# Nanobody design against a BrnT family toxin

Target, a BrnT family toxin from Bradymonadales (possibly one domain of it): MDTGYIWDERKYLMVQEKHGVTFAEVVDVMESEVSMYFEDPQGNPGRDMCVGPTKEGRMLQVIISDEDLPLYRIVTAFPASKEWQDEFKH

Starting nanobody, numbered sequentially along the chain: QVQLQESGGGLVQAGGSLRLSCAASGTISSIYRMGWYRQAPGKEREFVATISSSLRASYADSVKGRFTISRDNAKNTVYLQMNSLKPEDTAVYYCAVKGSRGPRYLYWGQGTQVTVSS

The predicted pose of the binder on its target:
Amino acid sequence: MDTGYIWDERKYLMVQEKHGVTFAEVVDVMESEVSMYFEDPQGNPGRDMCVGPTKEGRMLQVIISDEDLPLYRIVTAFPASKEWQDEFKH
Amino acid sequence: QVQLQESGGGLVQAGGSLRLSCAASGTISSIYRMGWYRQAPGKEREFVATISSSLRASYADSVKGRFTISRDNAKNTVYLQMNSLKPEDTAVYYCAVKGSRGPRYLYWGQGTQVTVSS
Repeated sequence: MDTGYIWDERKYLMVQEKHGVTFAEVVDVMESEVSMYFEDPQGNPGRDMCVGPTKEGRMLQVIISDEDLPLYRIVTAFPASKEWQDEFKH
Repeated sequence: QVQLQESGGGLVQAGGSLRLSCAASGTISSIYRMGWYRQAPGKEREFVATISSSLRASYADSVKGRFTISRDNAKNTVYLQMNSLKPEDTAVYYCAVKGSRGPRYLYWGQGTQVTVSS
């Protein structure tokens, strides 16, 4: 069973405008061999966070939801904070 | 690099119970989430339940209240307690784990058959 990604269009456009993060960059992060998965730091049930680089090396935090499994719903994405970049390196 | 072995499937009458187990082994740096999926003949594989390393569980609507997922972090083993079984639960049940790293997000077991007779 292969993994797919979905992102609500309105939310995607808001994220793209605010952070300049594209769907392609999020897929880069989700597919990167070095990206790491954590539980959502906000504690929302059914959500996880992926931290990792795009192909250009931009570090992102990507929040995903398991509500549409086996498709991974992207909830939001943004440049990774210093704290999470440091945690990624551990 | 991760190997999964399901057990506990079988034939049971409607209203009965079964408990599935799945042990993960191999080169595992970290498993943060484990879960169960199922596939009935002629249907697509569907989500059943998932549980995080902090023991937060999530269920498909069709099994809520009847199935309970649990895990033993020390043994890298996940369990599915299936109560009040219905013929509609008949399927091959697959264990899945989510690694904490890399593009291979889900690792799959070979599956165990559950058959619920009316």

All structures and binding effects here are model predictions, and experiments might show something different.

## CDR3 near the target's Tyr37 and Tyr72

The first design, Y105L, was computed to be neutral. Tyr105 in the binder's CDR3 had rested against the target's Tyr37 and Tyr72, whereas leucine only grazed its Thr3 and Tyr72. The aromatic packing seemed dispensable, and the starting sequence remained the best design so far.

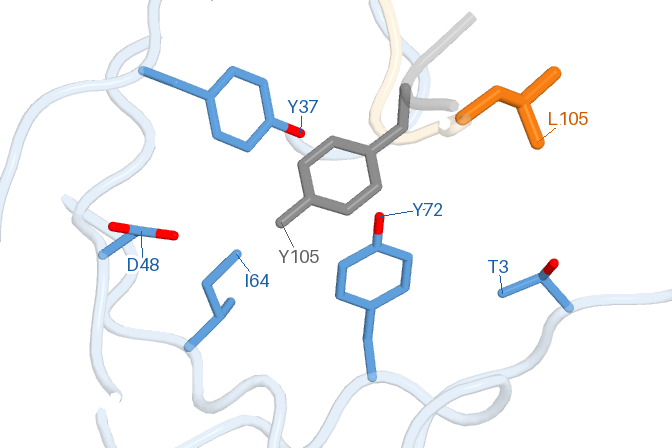
Y105L near the target's Thr3, Tyr37 and Tyr72, with the old side chain in gray, the new one in orange and target residues in blue. The close-ups each come from a single predicted structure, whose polar contacts are dashed; the text counts only contacts that most of the models share.

S100W, also in CDR3, was expected to leave affinity about the same and was not kept. Tryptophan preserved the serine's backbone hydrogen bond to the backbone of target Tyr37 and added packing against target Phe38. The main chain, which both residues share, probably did the useful work.

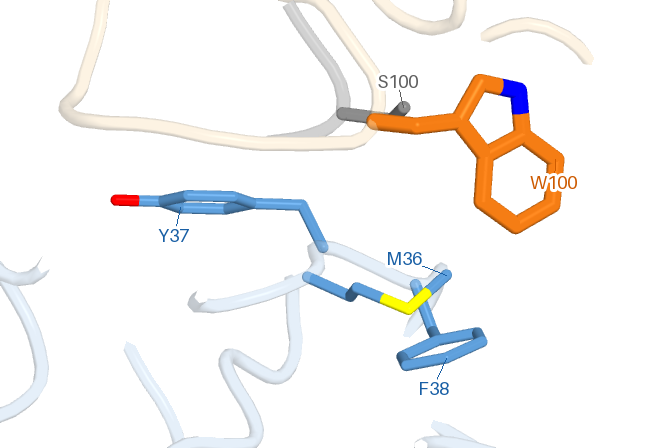
S100W beside the target's Met36, Tyr37 and Phe38.

No appreciable effect was predicted for L106V, so leucine stayed. Both side chains at this CDR3 position merely brushed target Tyr72, and the shorter one had little contact to lose.

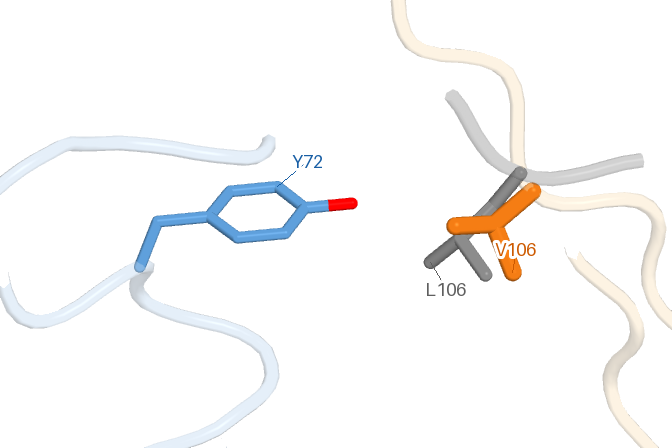
L106V beside the target's Tyr72.

Y105K was computed to be neutral and was set aside. Lysine gave up the tyrosine's packing and only skimmed target Tyr72. Elsewhere, binder Lys98 gained a salt bridge to target Asp48, binder Arg33 bonded to the backbone of target Arg47, and the binder's Tyr37 replaced its Phe47 against target Leu69. These shifts may have offset the loss.

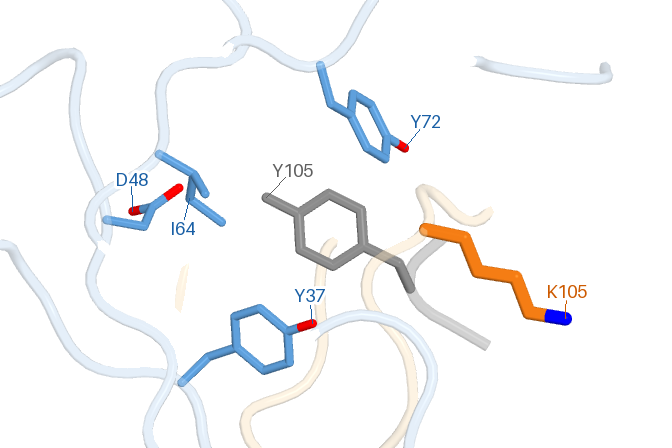
Y105K near the target's Tyr37, Asp48 and Tyr72.

## CDR1 and the base of CDR3

The CDR1 change Y32D was expected to reduce affinity and was dropped. Binder Tyr32 had lain against the target's Tyr37 and Asp48. The model found no reliable pose with aspartate, so the cause is uncertain, but losing a ring and bringing a negative charge toward Asp48 could both have hurt.

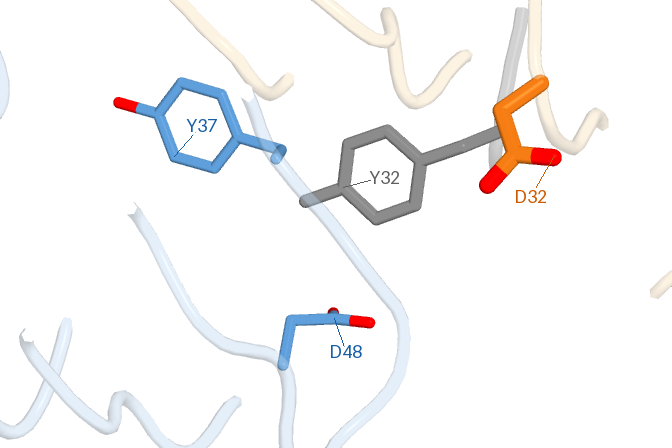
Y32D with the target's Tyr37 and Asp48.

K98R was computed to be strongly favorable and became the best design so far. At the base of CDR3, lysine had made only marginal contact with target Asp48. Arginine lay against target Tyr37 and formed a salt bridge with target Asp66. Since the charge was unchanged, the gain probably came from the reach and flat shape of the guanidinium group.

The binder's CDR1 also gained hydrogen bonds to the target backbone, from Tyr32 to Glu39 and from Arg33 to Pro45 and Arg47. Binder Phe47 lost contact with target Leu69, and binder Ser54 lost its backbone bond to target Glu39.

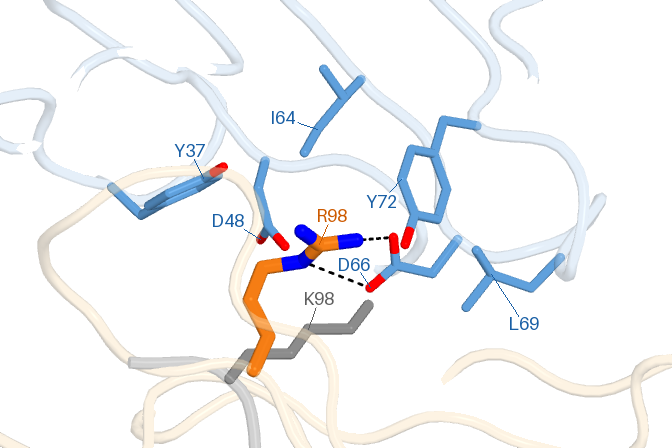
K98R among the target's Tyr37, Asp48 and Asp66.

## CDR2 and CDR3 along the target's loops

Made on the K98R background, S58A was expected to have little effect on affinity and was not carried forward. This CDR2 change traded a hydrogen bond to target Glu67 for packing against target Pro45, while binder Arg104 picked up contacts with the target's Thr3 and Tyr37. Gains and losses apparently balanced.

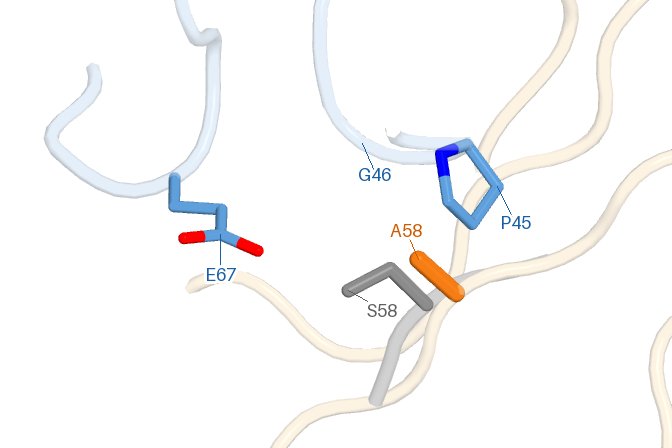
S58A near the target's Pro45 and Glu67.

P103N was computed to be unfavorable, and proline stayed. In CDR3, Pro103 had nestled against the target's Glu31, Ser32 and Glu33. Asparagine kept the packing only at Glu31, although it made a backbone bond with Ser32 and binder Arg104 gained one to target Tyr72. These bonds seemingly could not replace the fit or stiffness of the proline ring.

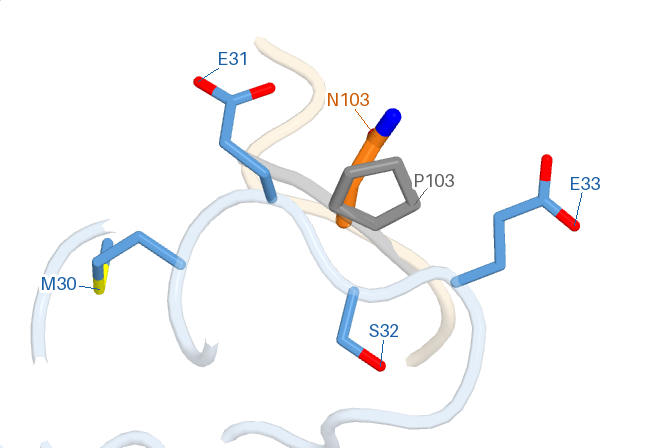
P103N against the target's Glu31, Ser32 and Glu33.

The R98V design was expected to reduce affinity and was discarded. Short, uncharged valine made no stable contact, giving up both target Tyr37 and Asp66. Binder Arg33 took over the bridge to Asp66, but binder Tyr32 lost its bond to target Glu39, among other shifts. This supported the idea that position 98 needed arginine's reach and charge.

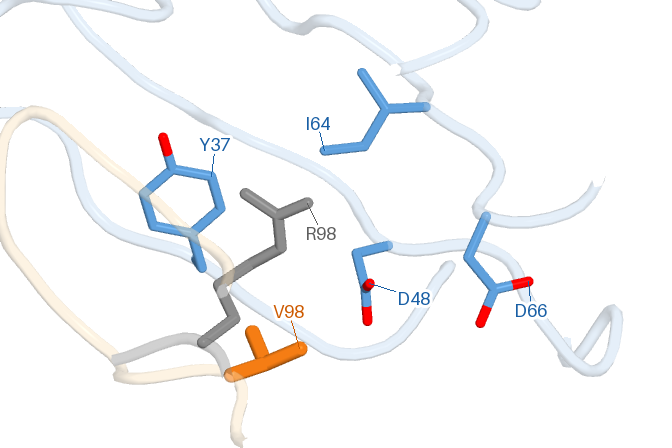
R98V among the target's Tyr37, Asp48 and Asp66.

For L106M, the computed outcome was essentially unchanged, and leucine was retained. In the best design so far, binder Leu106 sat against target Leu69. Methionine, an aliphatic residue of similar size, simply reproduced that contact.

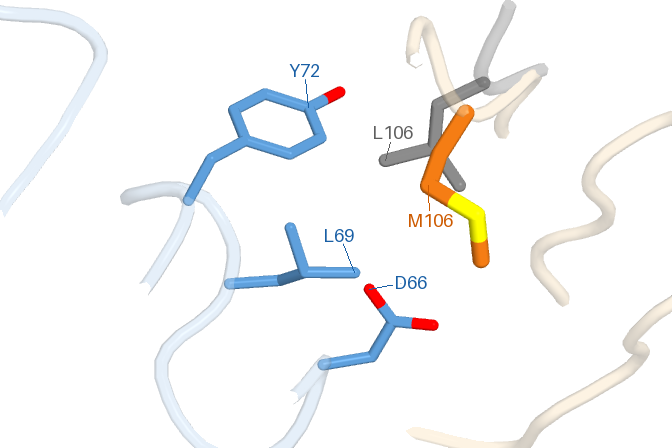
L106M near the target's Asp66, Leu69 and Tyr72.

S54R in CDR2 was likewise predicted to be neutral and was not adopted. Serine's hydrogen bond to target Glu39 became a salt bridge with added packing. Pairing charges near solvent often yields little, because both must shed water, which may explain the result.

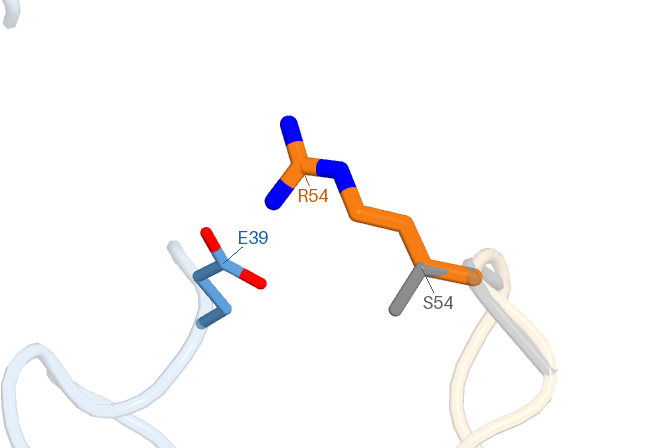
S54R beside the target's Glu39.

L106F was expected to enhance affinity, and it joined K98R in the best design so far. Where leucine had met only target Leu69, phenylalanine spread across the target's Asp66, Leu69 and Tyr72 and made a backbone hydrogen bond to Tyr72. Binder Arg104 gained a backbone bond to target Tyr37, while binder Tyr32 lost a bond to target Asp48. The broad ring probably covered a surface that valine, leucine and methionine could not.

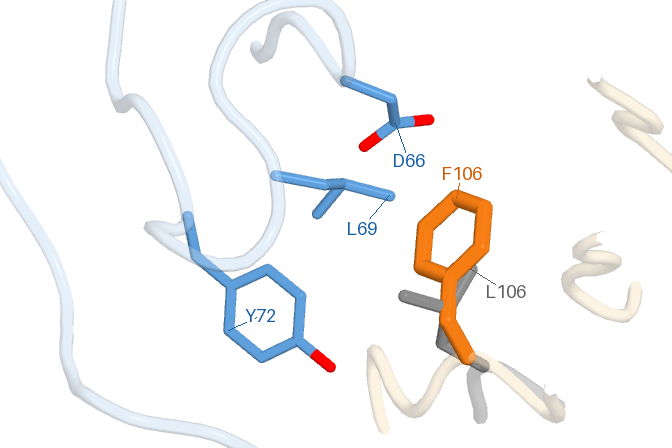
L106F against the target's Asp66, Leu69 and Tyr72.

Y105G was computed to be unfavorable and was not kept. By then binder Tyr105 only grazed target Tyr72, and glycine had similarly faint contact with target Tyr37, so the contacts did not explain the drop. As leucine and lysine had been tolerated earlier, glycine may have made CDR3 too flexible.

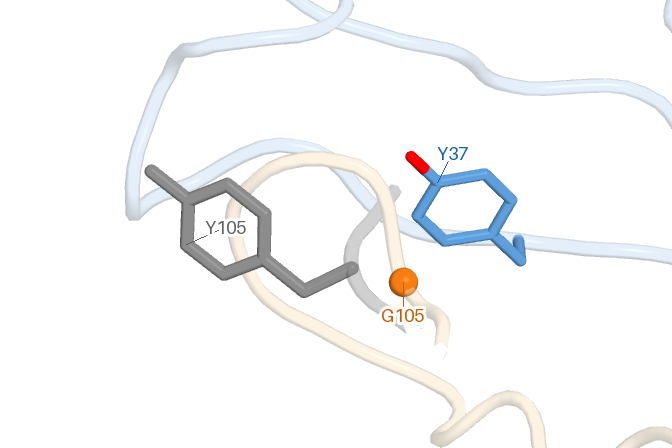
Y105G near the target's Tyr37, with the old binder laid onto the new pose.

A large reduction in affinity was expected from R56Y, which was rejected. In CDR2, Arg56 had formed a salt bridge with target Glu39, bonded to the backbone of target Gly43 and leaned on Glu39 and Pro45. With tyrosine the pose was too uncertain to read, but a neutral ring could hardly have reproduced that charged network.

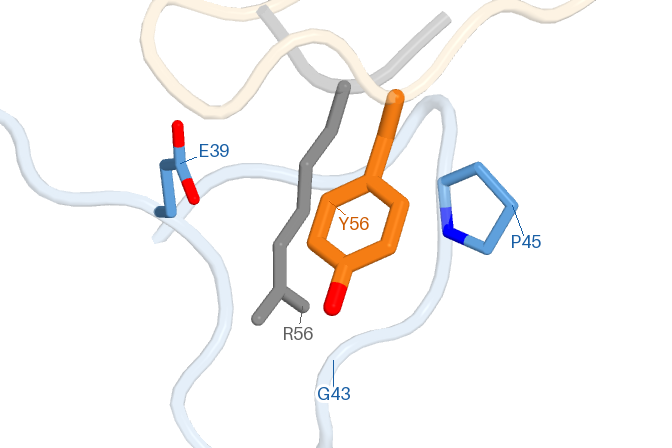
R56Y with the target's Glu39, Gly43 and Pro45.

## The tip of CDR3

R101E was computed to be strongly unfavorable, so arginine remained. It had rested on target Met36, whereas glutamate found no lasting partner. The binder's Pro103 and Arg104 made new contacts, but its Ser100 lost the backbone pairing with target Tyr37, and its Tyr32 and Ser58 lost contacts too. A shorter, negative side chain likely suited this acidic target poorly and unsettled the loop.

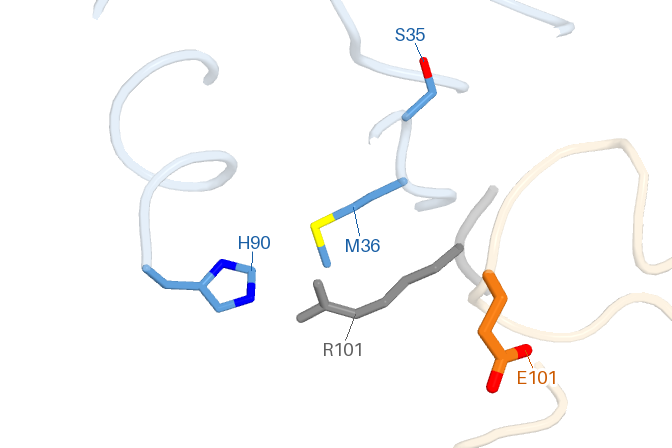
R101E near the target's Ser35 and Met36.

P103H was expected to reduce affinity sharply and was dropped. Histidine left the target's Glu31, Ser32 and Glu33 and only brushed its Tyr37. Neighboring binder Arg104 lost its backbone bonds to target Met30 and Tyr37 and its packing with target Tyr72. A new bridge from binder Arg33 to target Asp66 did not make up for this.

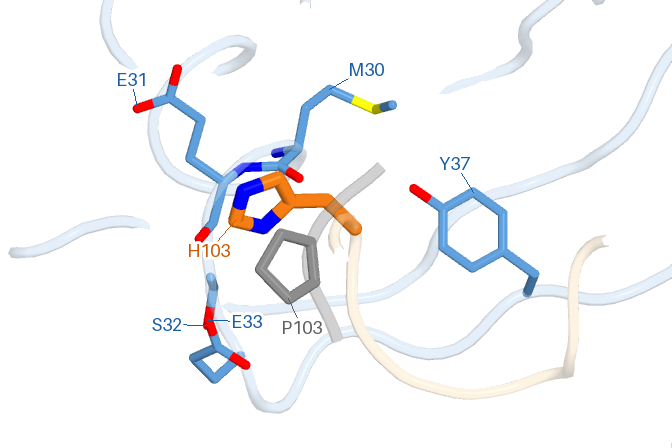
P103H near the target's Glu31, Ser32, Glu33 and Tyr37.

P103I, too, was computed to be strongly unfavorable and was discarded. Isoleucine lost the proline's contacts and only skimmed the target's Tyr37 and Tyr72, while binder Arg104 again lost its backbone bonds to target Met30 and Tyr37. Polar, aromatic and aliphatic replacements had all fared worse, suggesting that proline's compact ring and constrained backbone were what mattered.

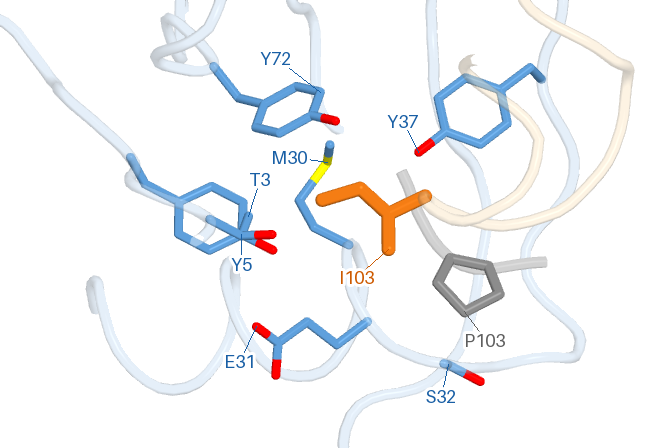
P103I near the target's Glu31, Ser32, Tyr37 and Tyr72.

R104V was expected to enhance affinity and was added to the best design so far. Valine gave up arginine's salt bridge to target Asp66, its packing with target Ile64 and its bonds to the backbone of target Ser65 and Arg73. It kept the backbone bonds to target Met30 and Tyr37 and the packing against Met30 and Tyr72, and binder Tyr105 gained contact with target Thr3.

The lost contacts did not explain a gain. Possibly a small, beta-branched residue held the backbone in shape without the cost of burying a long, charged side chain.

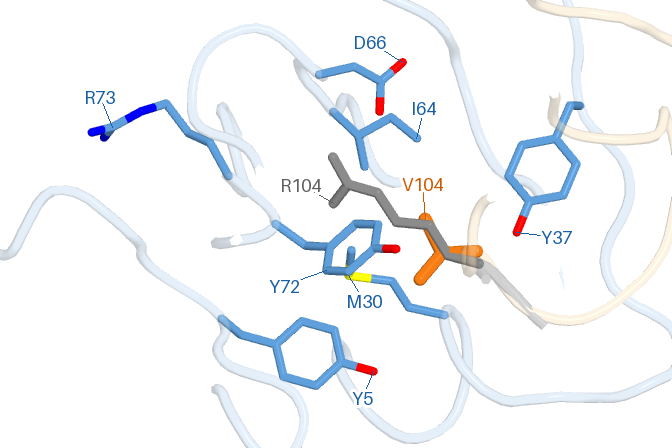
R104V among the target's Met30, Tyr37, Asp66 and Tyr72.

The computed effect of G102S was strongly unfavorable, and glycine was kept. Its backbone had bonded to the target's Ser35 and Tyr37. Serine retained the Ser35 bond and added one to the backbone of target Met30, but lost the Tyr37 bond, and binder Pro103 came away from target Ser32. The loop probably needed either the space or the backbone angles that glycine allows.

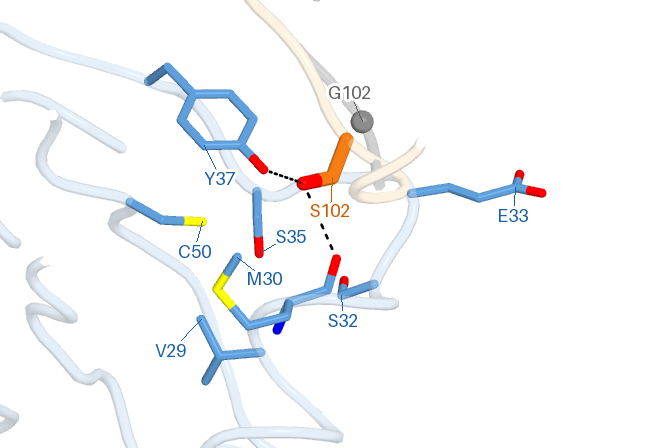
G102S among the target's Met30, Ser32, Ser35 and Tyr37.

## The whole interface

The best design overall was K98R+R104V+L106F. It had a confidently modelled interface and was computed to be far more favorable than the start.

Final sequence: QVQLQESGGGLVQAGGSLRLSCAASGTISSIYRMGWYRQAPGKEREFVATISSSLRASYADSVKGRFTISRDNAKNTVYLQMNSLKPEDTAVYYCAVRGSRGPVYFYWGQGTQVTVSS

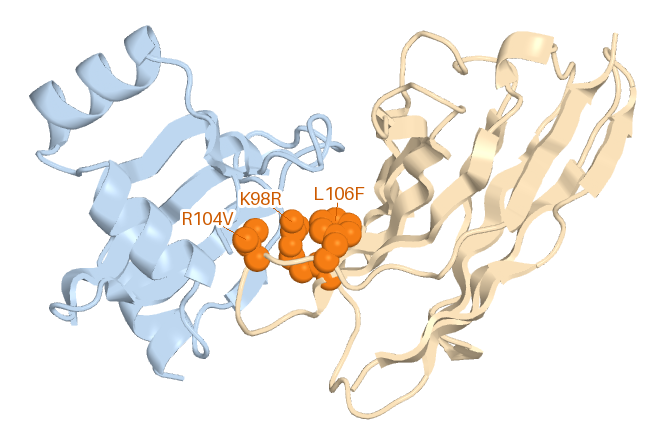
The final complex, with the target in pale blue, the binder in pale orange and the changed side chains as orange spheres.

## What the target wants from a binder

The predictions favored a CDR3 whose backbone paired with the target's Met30, Ser35 and Tyr37, with Gly102 and Pro103 apparently setting its shape. On either side, they favored long, positive Arg101 against target Met36, compact Val104 against target Met30 and Tyr72, and aromatic Phe106 across target Asp66 and Leu69.

For the target's acidic residues, the predictions favored well-placed arginines: binder Arg98 for Asp48 and Asp66, and binder Arg56 for Glu39. Binder Tyr32 supplied a ring against target Tyr37. An additional salt bridge was not enough in itself, since arginine was neutral at binder position 54 and less favorable than valine at 104.

Binder positions 54, 58 and 100 tolerated the changes tried, as did 105 apart from glycine. The predictions argued against acidic residues at 32 or 101, removing arginine from 56 or 98, and replacing Gly102 or Pro103.